# Side-chain swaps in a nanobody against thioredoxin

The target is a bacterial thioredoxin: MDTIKEKAKDLKSKEKKPEVNATQEKPKYPIITFIELGSVNCVPCKKMQPIMKSLEEKYGEQLKVIFYDVWKAEYKPKAAEYGIRLIPTQVFLDHSGKEVHRHEGFYPEEEIDKFLQSKGLKVVQK

The starting nanobody, numbered sequentially along its chain, is: DVQLVESGGGLVQAGGSLRLSCAASGFTFSKSYSYWGRQAPGKGREWVSDINSNSSDAYYASSVKGRFTISRDNAKNTLYLQMNNLKPEDTALYYCVKWVPRPDNVLQVWGQGTQVTVSS

A model of the two together, with the target as the first chain:
């Protein structure tokens, strides 16, 4: 082991990575972060609340759901940060924080499901 | 129709002061959420300050806190921004923004803006 480490380390690293390679790459949960920009005082935004709750239950740790009430003081900068022009707006980030999808207005749960599953999320069975 | 008209911009030396106004029409100003934003050349839009409808709470971006003061006059449908101790990095197009309710969403509306240029 000690005398041939450089070349055997490279092969051994690749071979020794059966547990690294047998499991997917370092787990990157959540796969998607779903950010809803809206307000609890915004009538069309209220329809998104049960959808967000349902998605959290449906996808578990694969999905992180964040709601920013952009009419509240601490979250007012978020509207500018995400460059939104109306609420509700949904912004979807990958595991690295890069925006990969966006939707404006009410977003039906079935359509969100299609997007999330296209990114590899699976409904969690109980 | 919602209209927002900013005024009070101009060229000023560093350390100087300006007072911006935003005249609003086409909605009930006292019931609406409005704020000041700015956009520096080559940069994205930045929220600067807002104030609630009864002036009890005012909020500021960290970059302007202690130097800028927001106020409102609901009788005149006007939002103000007093800018003191101006710095070159405050150079930007300043605009007021309003959230306008629609049947299925709430839309942001911007004014055309007023230019503030701070020379060193």
């Amino acid at each position: 082991m000690d005398t041939i480490k450089e070349k055997a380390k490279d092969l051994k690293s690749k071979e020794k990575k059966p547990e690294v390679n047998a499991t997917q790459e370092k787990p990157k949960y959540p796969i998607i972060t779903f950010i809803e920009l809206g307000s609890v005082n915004c009538v069309p935004c209220k329809k998104m609340q049960p959808i967000m709750k349902s998605l959290e239950e449906k996808y578990g740790e694969q999905l992180k759901v964040i709601f920013y009430d952009v009419w509240k003081a601490e979250y007012k900068p978020k509207a500018a940060e995400y460059g939104i022009r109306l609420i509700p707006t949904q912004v979807f980030l990958d595991h690295s924080g890069k925006e990969v999808h966006r939707h404006e207005g009410f977003y039906p749960e079935e359509e969100i499901d299609k997007f999330l599953q296209s990114k590899g999320l699976k409904v969690v069975q109980k | 129709d919602v209209q927002l008209v900013e005024s009070g911009g101009g060229l000023v030396q560093a350390g100087g002061s300006l007072r911006l106004s935003c005249a609003a029409s086409g909605f009930t100003f006292s019931k609406s959420y409005s704020y000041w934003g700015r956009q520096a050349p080559g940069k994205g839009r930045e929220w600067v300050s807002d104030i609630n409808s009864n002036s009890s709470d005012a909020y500021y971006a960290s970059s302007v806190k202690g130097r800028f003061t927001i106020s409102r006059d609901n009788a005149k449908n006007t939002l103000y921004l007093q800018m003191n101790n101006l710095k070159p990095e405050d150079t930007a197009l300043y605009y007021c923004v309003k959230w306008v309710p629609r049947p299925d969403n709430v839309l942001q509306v911007w004014g055309q803006g007023t230019q503030v240029t701070v020379s060193s």

Every structure and every effect on binding here is a computational prediction, not a measurement.

## Step 1: W99F

W99F, in the binder's CDR3 loop, is predicted to be strongly deleterious. In the starting design, Trp99 rests against the target's Trp71, Leu86 and Ile87, a hydrophobic patch formed by loops. With phenylalanine, the model cannot place the binder reliably. The smaller ring may be unable to span the patch.

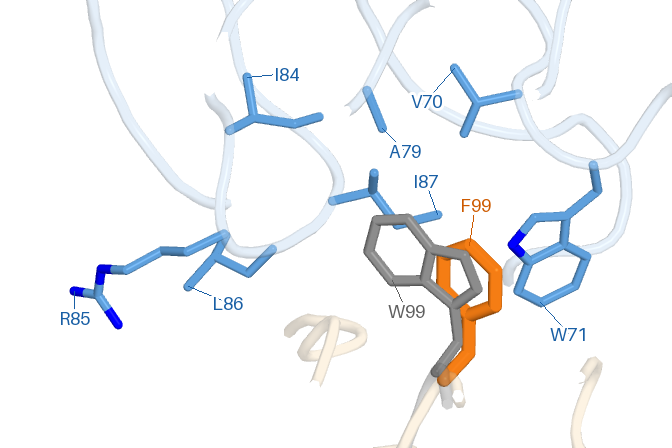
W99F, with the old side chain in gray, the new one in orange and target residues, including Trp71, Leu86 and Ile87, in blue. Only one of the repeated predictions is pictured each time, with dashes for its possible hydrogen bonds; the discussion ignores those that don't recur across predictions.

## Step 2: W99F and L107Y

Pairing W99F with a second CDR3 swap, L107Y, makes the design far less likely to bind than the start, by the model. Both original side chains touch the target's Leu86, and the variant has no dependable position on the target. A larger ring at 107 does not make up for losing tryptophan, though its own effect cannot be separated out.

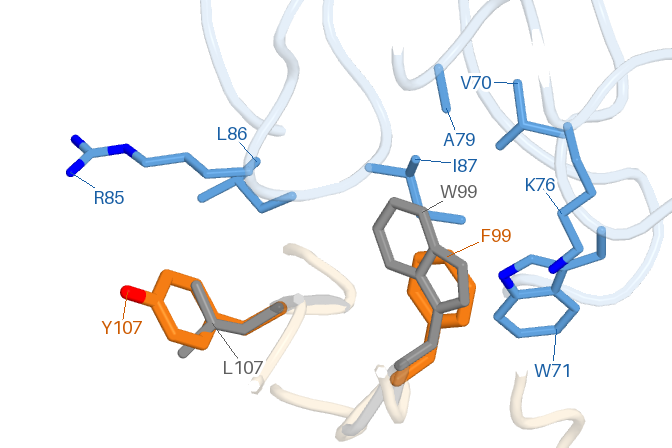
W99F and L107Y, shown with target residues including Trp71, Arg85, Leu86 and Ile87.

## Step 3: Y59R

The CDR2 swap Y59R is predicted to be deleterious. The binder's Tyr59 lies against the target's Ala73. Arginine gives up that contact and brings a positive charge near the target's Lys76, so lost packing and repulsion are both plausible costs.

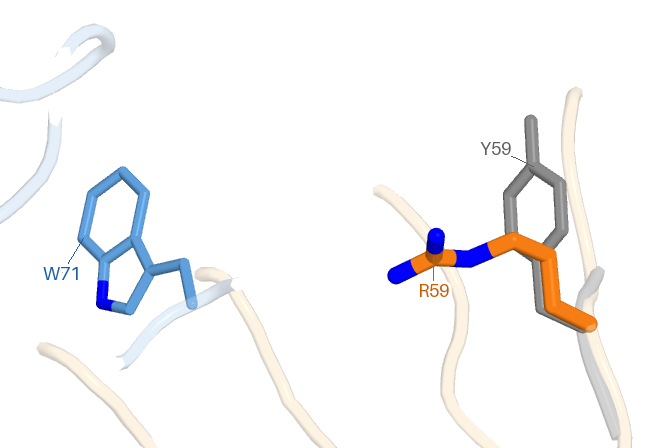
Y59R, with the old binder laid onto the new pose and the target's Trp71 drawn.

## Step 4: Q108Y

With Q108Y in CDR3, the model finds binding less likely. The binder's Gln108 leans on the target's Arg85, and their backbones share a hydrogen bond. Tyrosine could in principle keep that bond, but the modelled complex becomes too uncertain to tell. Its bulky ring may fit poorly beside this target loop.

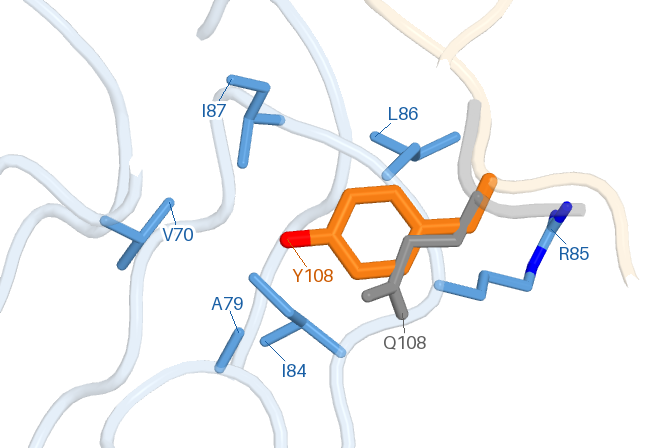
Q108Y, shown with target residues including Ile84, Arg85 and Leu86.

## Step 5: D50E

D50E, in CDR2, is predicted to be deleterious. The binder's Asp50 sits against the target's Lys76 and forms a salt bridge with it. Glutamate keeps both interactions, so the contacts do not explain the decline. Perhaps its extra methylene makes the pairing more strained or more costly to hold still.

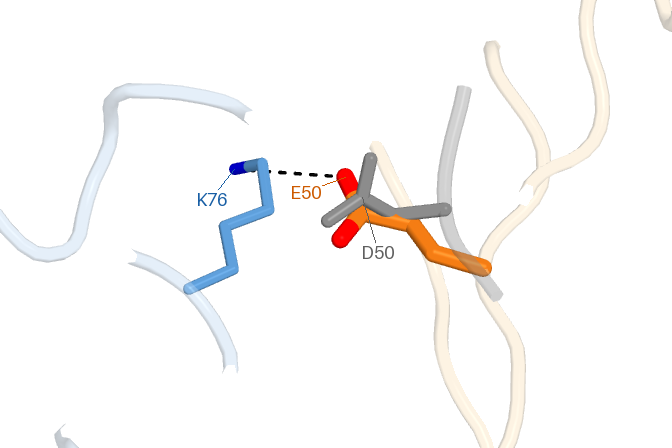
D50E beside the target's Lys76.

## Step 6: N54D

N54D, also in CDR2, is predicted to be beneficial. Neither asparagine nor aspartate makes lasting contact with the target here. Elsewhere, the binder's Tyr59 now reaches the target's Lys76, and its Gln108 gains a hydrogen bond to the backbone of the target's Ile84.

The effect seems indirect, perhaps a shift in the loop or a better charge match to a surface bearing lysine and arginine. This variant becomes the running best.

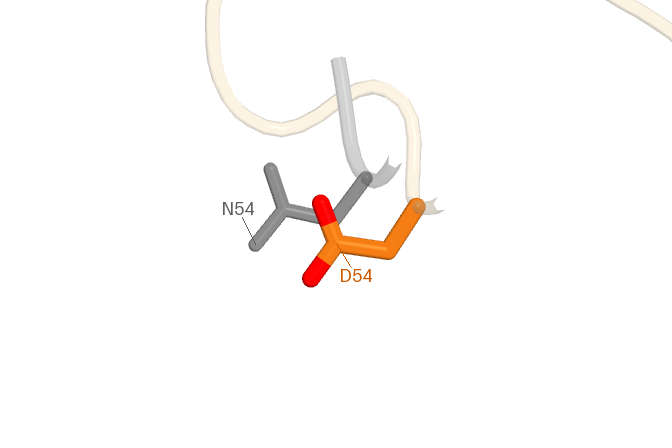
N54D, with no target residue close enough to be drawn.

## Step 7: P103V

By the model, P103V in CDR3 leaves the design far less likely to bind than the running best. Either side chain only grazes the target's Pro44, but the surroundings change. The binder's Asp104 gains a salt bridge to the target's Lys47, plus packing and a backbone hydrogen bond with the target's Phe106. Meanwhile, binder Trp99 loses target Val70 and Ala79, and binder Val106 loses target Trp71.

Proline restricts the backbone, so it may hold CDR3 in a shape that seats those hydrophobic side chains.

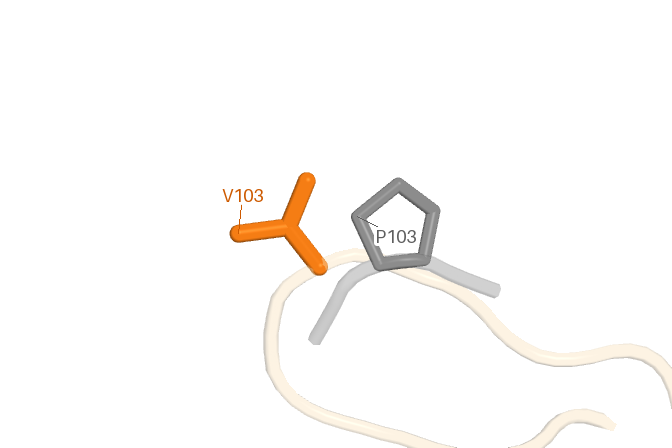
P103V, with no target residue near enough to appear.

## Step 8: D104L

For the neighbouring CDR3 swap D104L, the prediction is strongly deleterious. The binder's Asp104 only brushes the target's Pro44 and Pro88, yet with leucine the model finds no convincing arrangement of the complex. Such light contacts do not account for this. Aspartate may instead support the loop's shape or suit a water-exposed position.

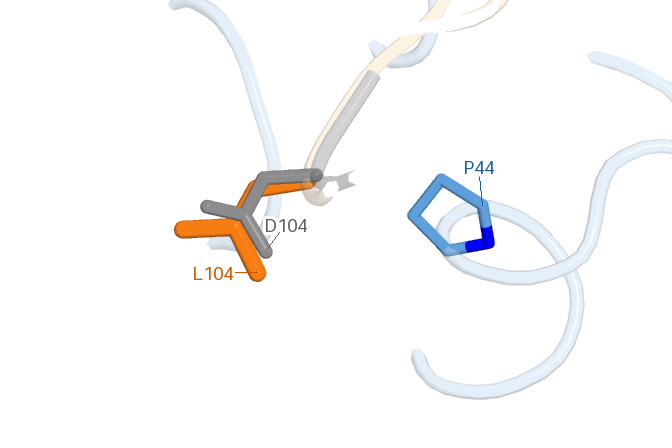
D104L near the target's Pro44.

## Step 9: Y33R and S34M

Together, the CDR1 swaps Y33R and S34M make the design more likely to bind, by the model. The binder's Tyr33 lies against the target's Trp71, whereas Arg33 sits near the like-charged target Lys76. Position 34 has no consistent target contact before or after. The binder's Gln108 also loses its hydrogen bond to target Ile84 and its packing against target Arg85.

These changes look unfavorable and do not explain the gain. Methionine might help the nanobody's own packing, but neither swap can be credited alone. Both join N54D in the running best.

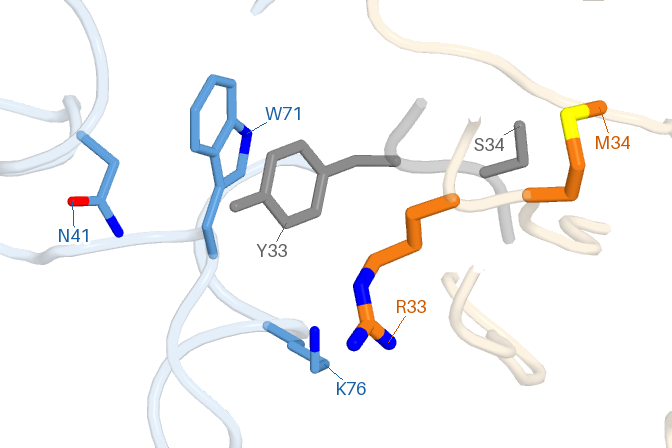
Y33R and S34M, shown with the target's Asn41, Trp71 and Lys76.

## Step 10: D104I

D104I, in CDR3, is predicted to be strongly deleterious. In the running best, Asp104 skims the target's Pro44, Pro88 and Phe106. With isoleucine, the binder's placement becomes unreliable. As with leucine, a hydrophobic side chain seems a poor substitute for a small charged one in this part of the loop.

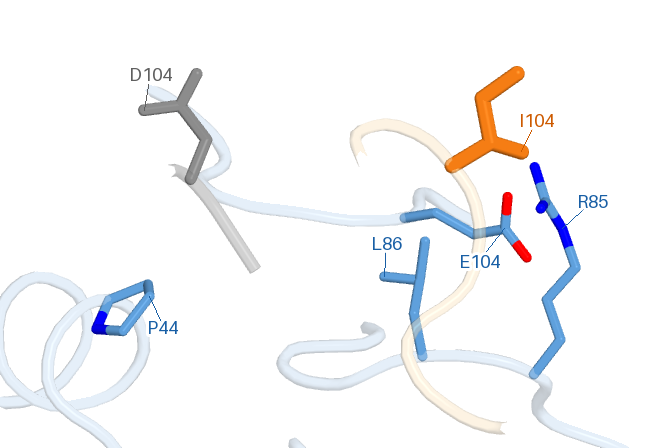
The D104I variant laid onto the earlier design's pose, with the target's Pro44, Arg85, Leu86 and Glu104.

## Step 11: D50S and D104E

Combining D50S in CDR2 with D104E in CDR3 makes binding far less likely, by the model. No trustworthy complex emerges, so the new contacts are unknown. Serine cannot replace the salt bridge from binder Asp50 to target Lys76, while glutamate lengthens a side chain that lightly meets the target's Pro44, Pro88 and Phe106. Either swap, or both, could be responsible.

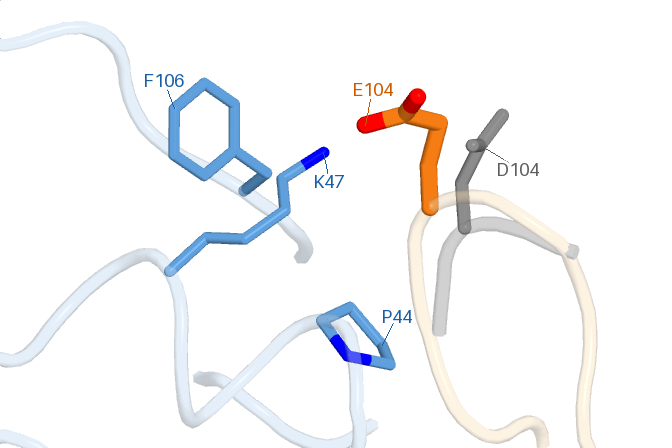
D104E, shown with the target's Pro44, Lys47 and Phe106.

## Step 12: D104Y

The model predicts D104Y to be deleterious. In place of aspartate's glancing contacts, the binder's Tyr104 makes a backbone-to-backbone hydrogen bond with the target's Phe106. Binder Gln108 regains its packing against target Arg85, but binder Trp99 loses target Ala79. The added contacts may come at the expense of how CDR3 sits as a whole.

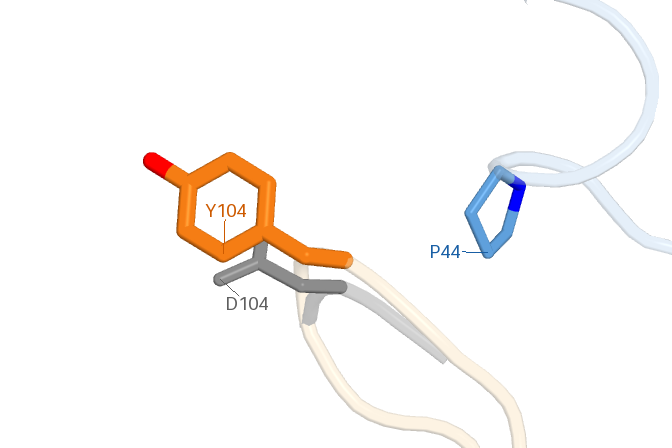
D104Y near the target's Pro44.

## Step 13: R33W

R33W, in CDR1, gives a design that is far less likely to bind, by the model. It removes the positive charge near the target's Lys76, but tryptophan finds no stable partner on the target. Binder Tyr59 loses target Lys76 and binder Trp99 loses target Ala79, although binder Asp104 gains a backbone hydrogen bond with target Phe106. The large ring may unsettle nearby packing enough to outweigh any relief from repulsion.

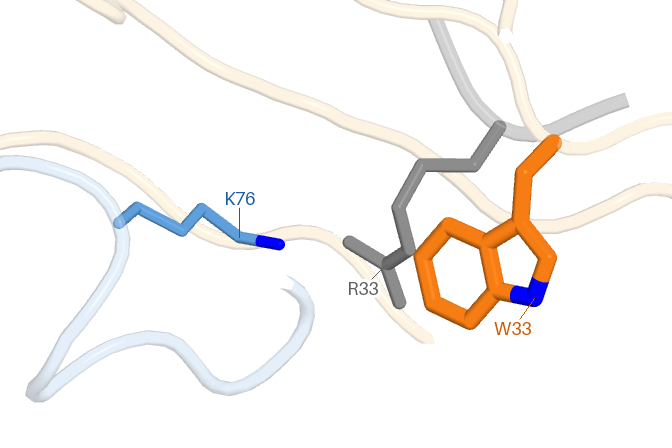
R33W, shown with the target's Lys76.

## Step 14: N105D and Q108A

The CDR3 pair N105D and Q108A is predicted to be neutral. The binder's Asp105 touches the target's Leu86 as asparagine does, and its Ala108 keeps the backbone hydrogen bond to the target's Arg85, which needs no particular side chain.

Elsewhere, binder Asp104 gains a backbone bond with target Phe106, and binder Arg33 is no longer close to target Lys76. The binder's framework Trp47 and its Asp50 lose packing against target Pro77 and Lys76, respectively. These shifts may cancel, and neither swap is carried forward.

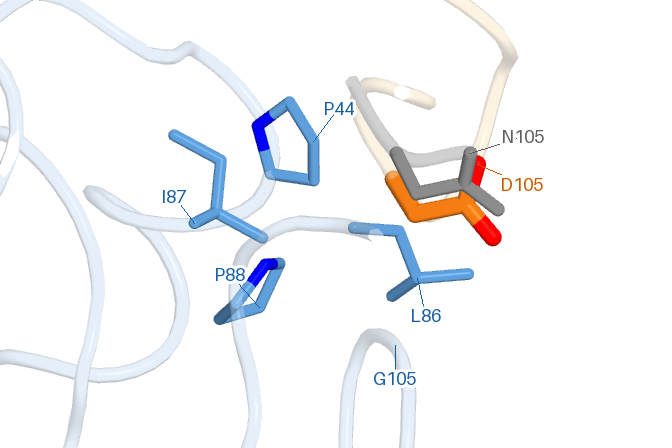
N105D, shown with target residues including Pro44, Leu86 and Pro88.

## Step 15: D50T

D50T, in CDR2, is predicted to be strongly deleterious. Threonine still rests against the target's Lys76 but cannot form the salt bridge, and renewed packing between binder Gln108 and target Arg85 does not compensate. Read alongside D50E, this suggests that the position needs a negative charge, preferably on a short side chain.

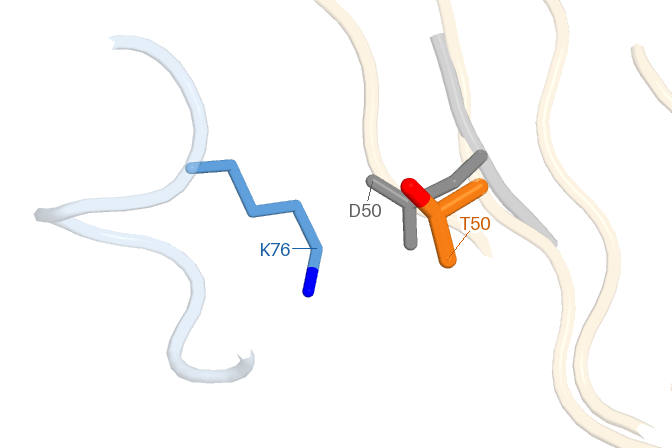
D50T beside the target's Lys76.

## Step 16: N105Y

With N105Y in CDR3, the design is more likely to bind, by the model. Both asparagine and tyrosine lie against the target's Leu86, so no new partner explains the gain. An aromatic ring may simply cover that hydrophobic side chain better than a small polar group does. The swap enters the running best.

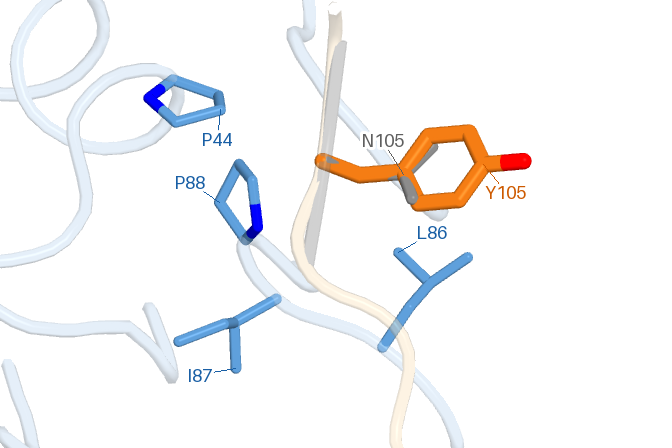
N105Y, shown with the target's Pro44, Leu86, Ile87 and Pro88.

## Step 17: D104Y

D104Y, now next to the binder's Tyr105, is predicted to be strongly deleterious. Aspartate grazes the target's Pro44 and Pro88, and tyrosine adds only faint contact with the target's Gly105 and Phe106. Binder Leu107 also gains packing against target Leu86. The contacts do not explain the loss, which again hints that Asp104 matters to the loop itself. The running best keeps its aspartate.

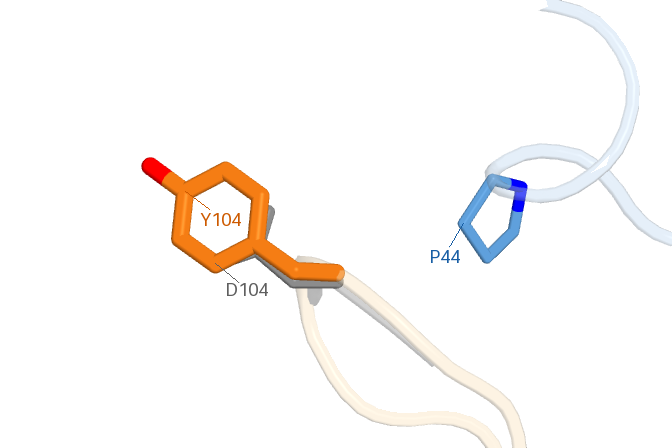
D104Y in the Tyr105 design, with the target's Pro44 drawn.

## The best design

The overall best is the design from step 16, carrying Y33R, S34M, N54D and N105Y. By the model, it is far more likely to bind than the start, and its interface is predicted with confidence.

Its sequence is: DVQLVESGGGLVQAGGSLRLSCAASGFTFSKSRMYWGRQAPGKGREWVSDINSDSSDAYYASSVKGRFTISRDNAKNTLYLQMNNLKPEDTALYYCVKWVPRPDYVLQVWGQGTQVTVSS

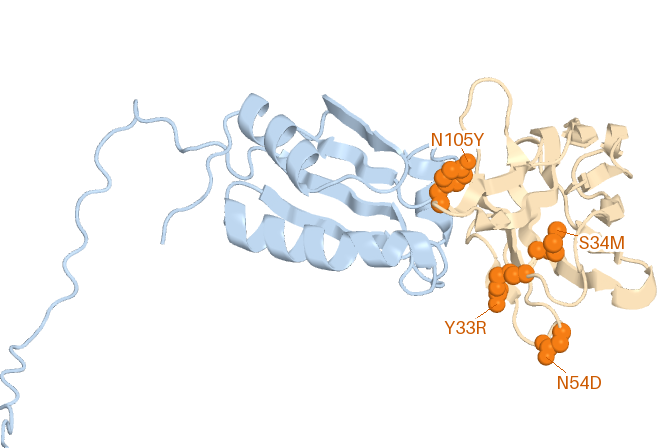
The whole final complex, with the target in pale blue, the binder in pale orange and the side chains that differ from the start as orange spheres.

## What this target wants from a binder

The predictions favor a CDR3 that covers the target's hydrophobic patch. In the best design, binder Trp99 spans target Val70, Trp71, Ala79, Leu86 and Ile87, and phenylalanine is no substitute. Binder Val106 meets target Cys42, Trp71 and Ile87, while an aromatic tyrosine at binder position 105 is favored against target Leu86. Backbone hydrogen bonds from binder Val106 and Gln108 to target Ile87 and Arg85, respectively, align the two loops.

The other modelled anchor is the target's Lys76. It is best served by a short acidic side chain at binder position 50, with the binder's aromatic Trp47 and Tyr59 alongside. The predictions also favor the binder's Asp54 and its Arg33 and Met34 pair, apparently through indirect effects.

The swaps to avoid, by the model, are those that shrink the binder's Trp99, lengthen or neutralize Asp50, or introduce arginine at 59, tryptophan at 33 or tyrosine at 108. The binder's Pro103 and Asp104 are also best kept, with no bulky hydrophobic or aromatic side chain at 104. Both make little contact with the target, yet they may shape the loop that carries much of the predicted interface.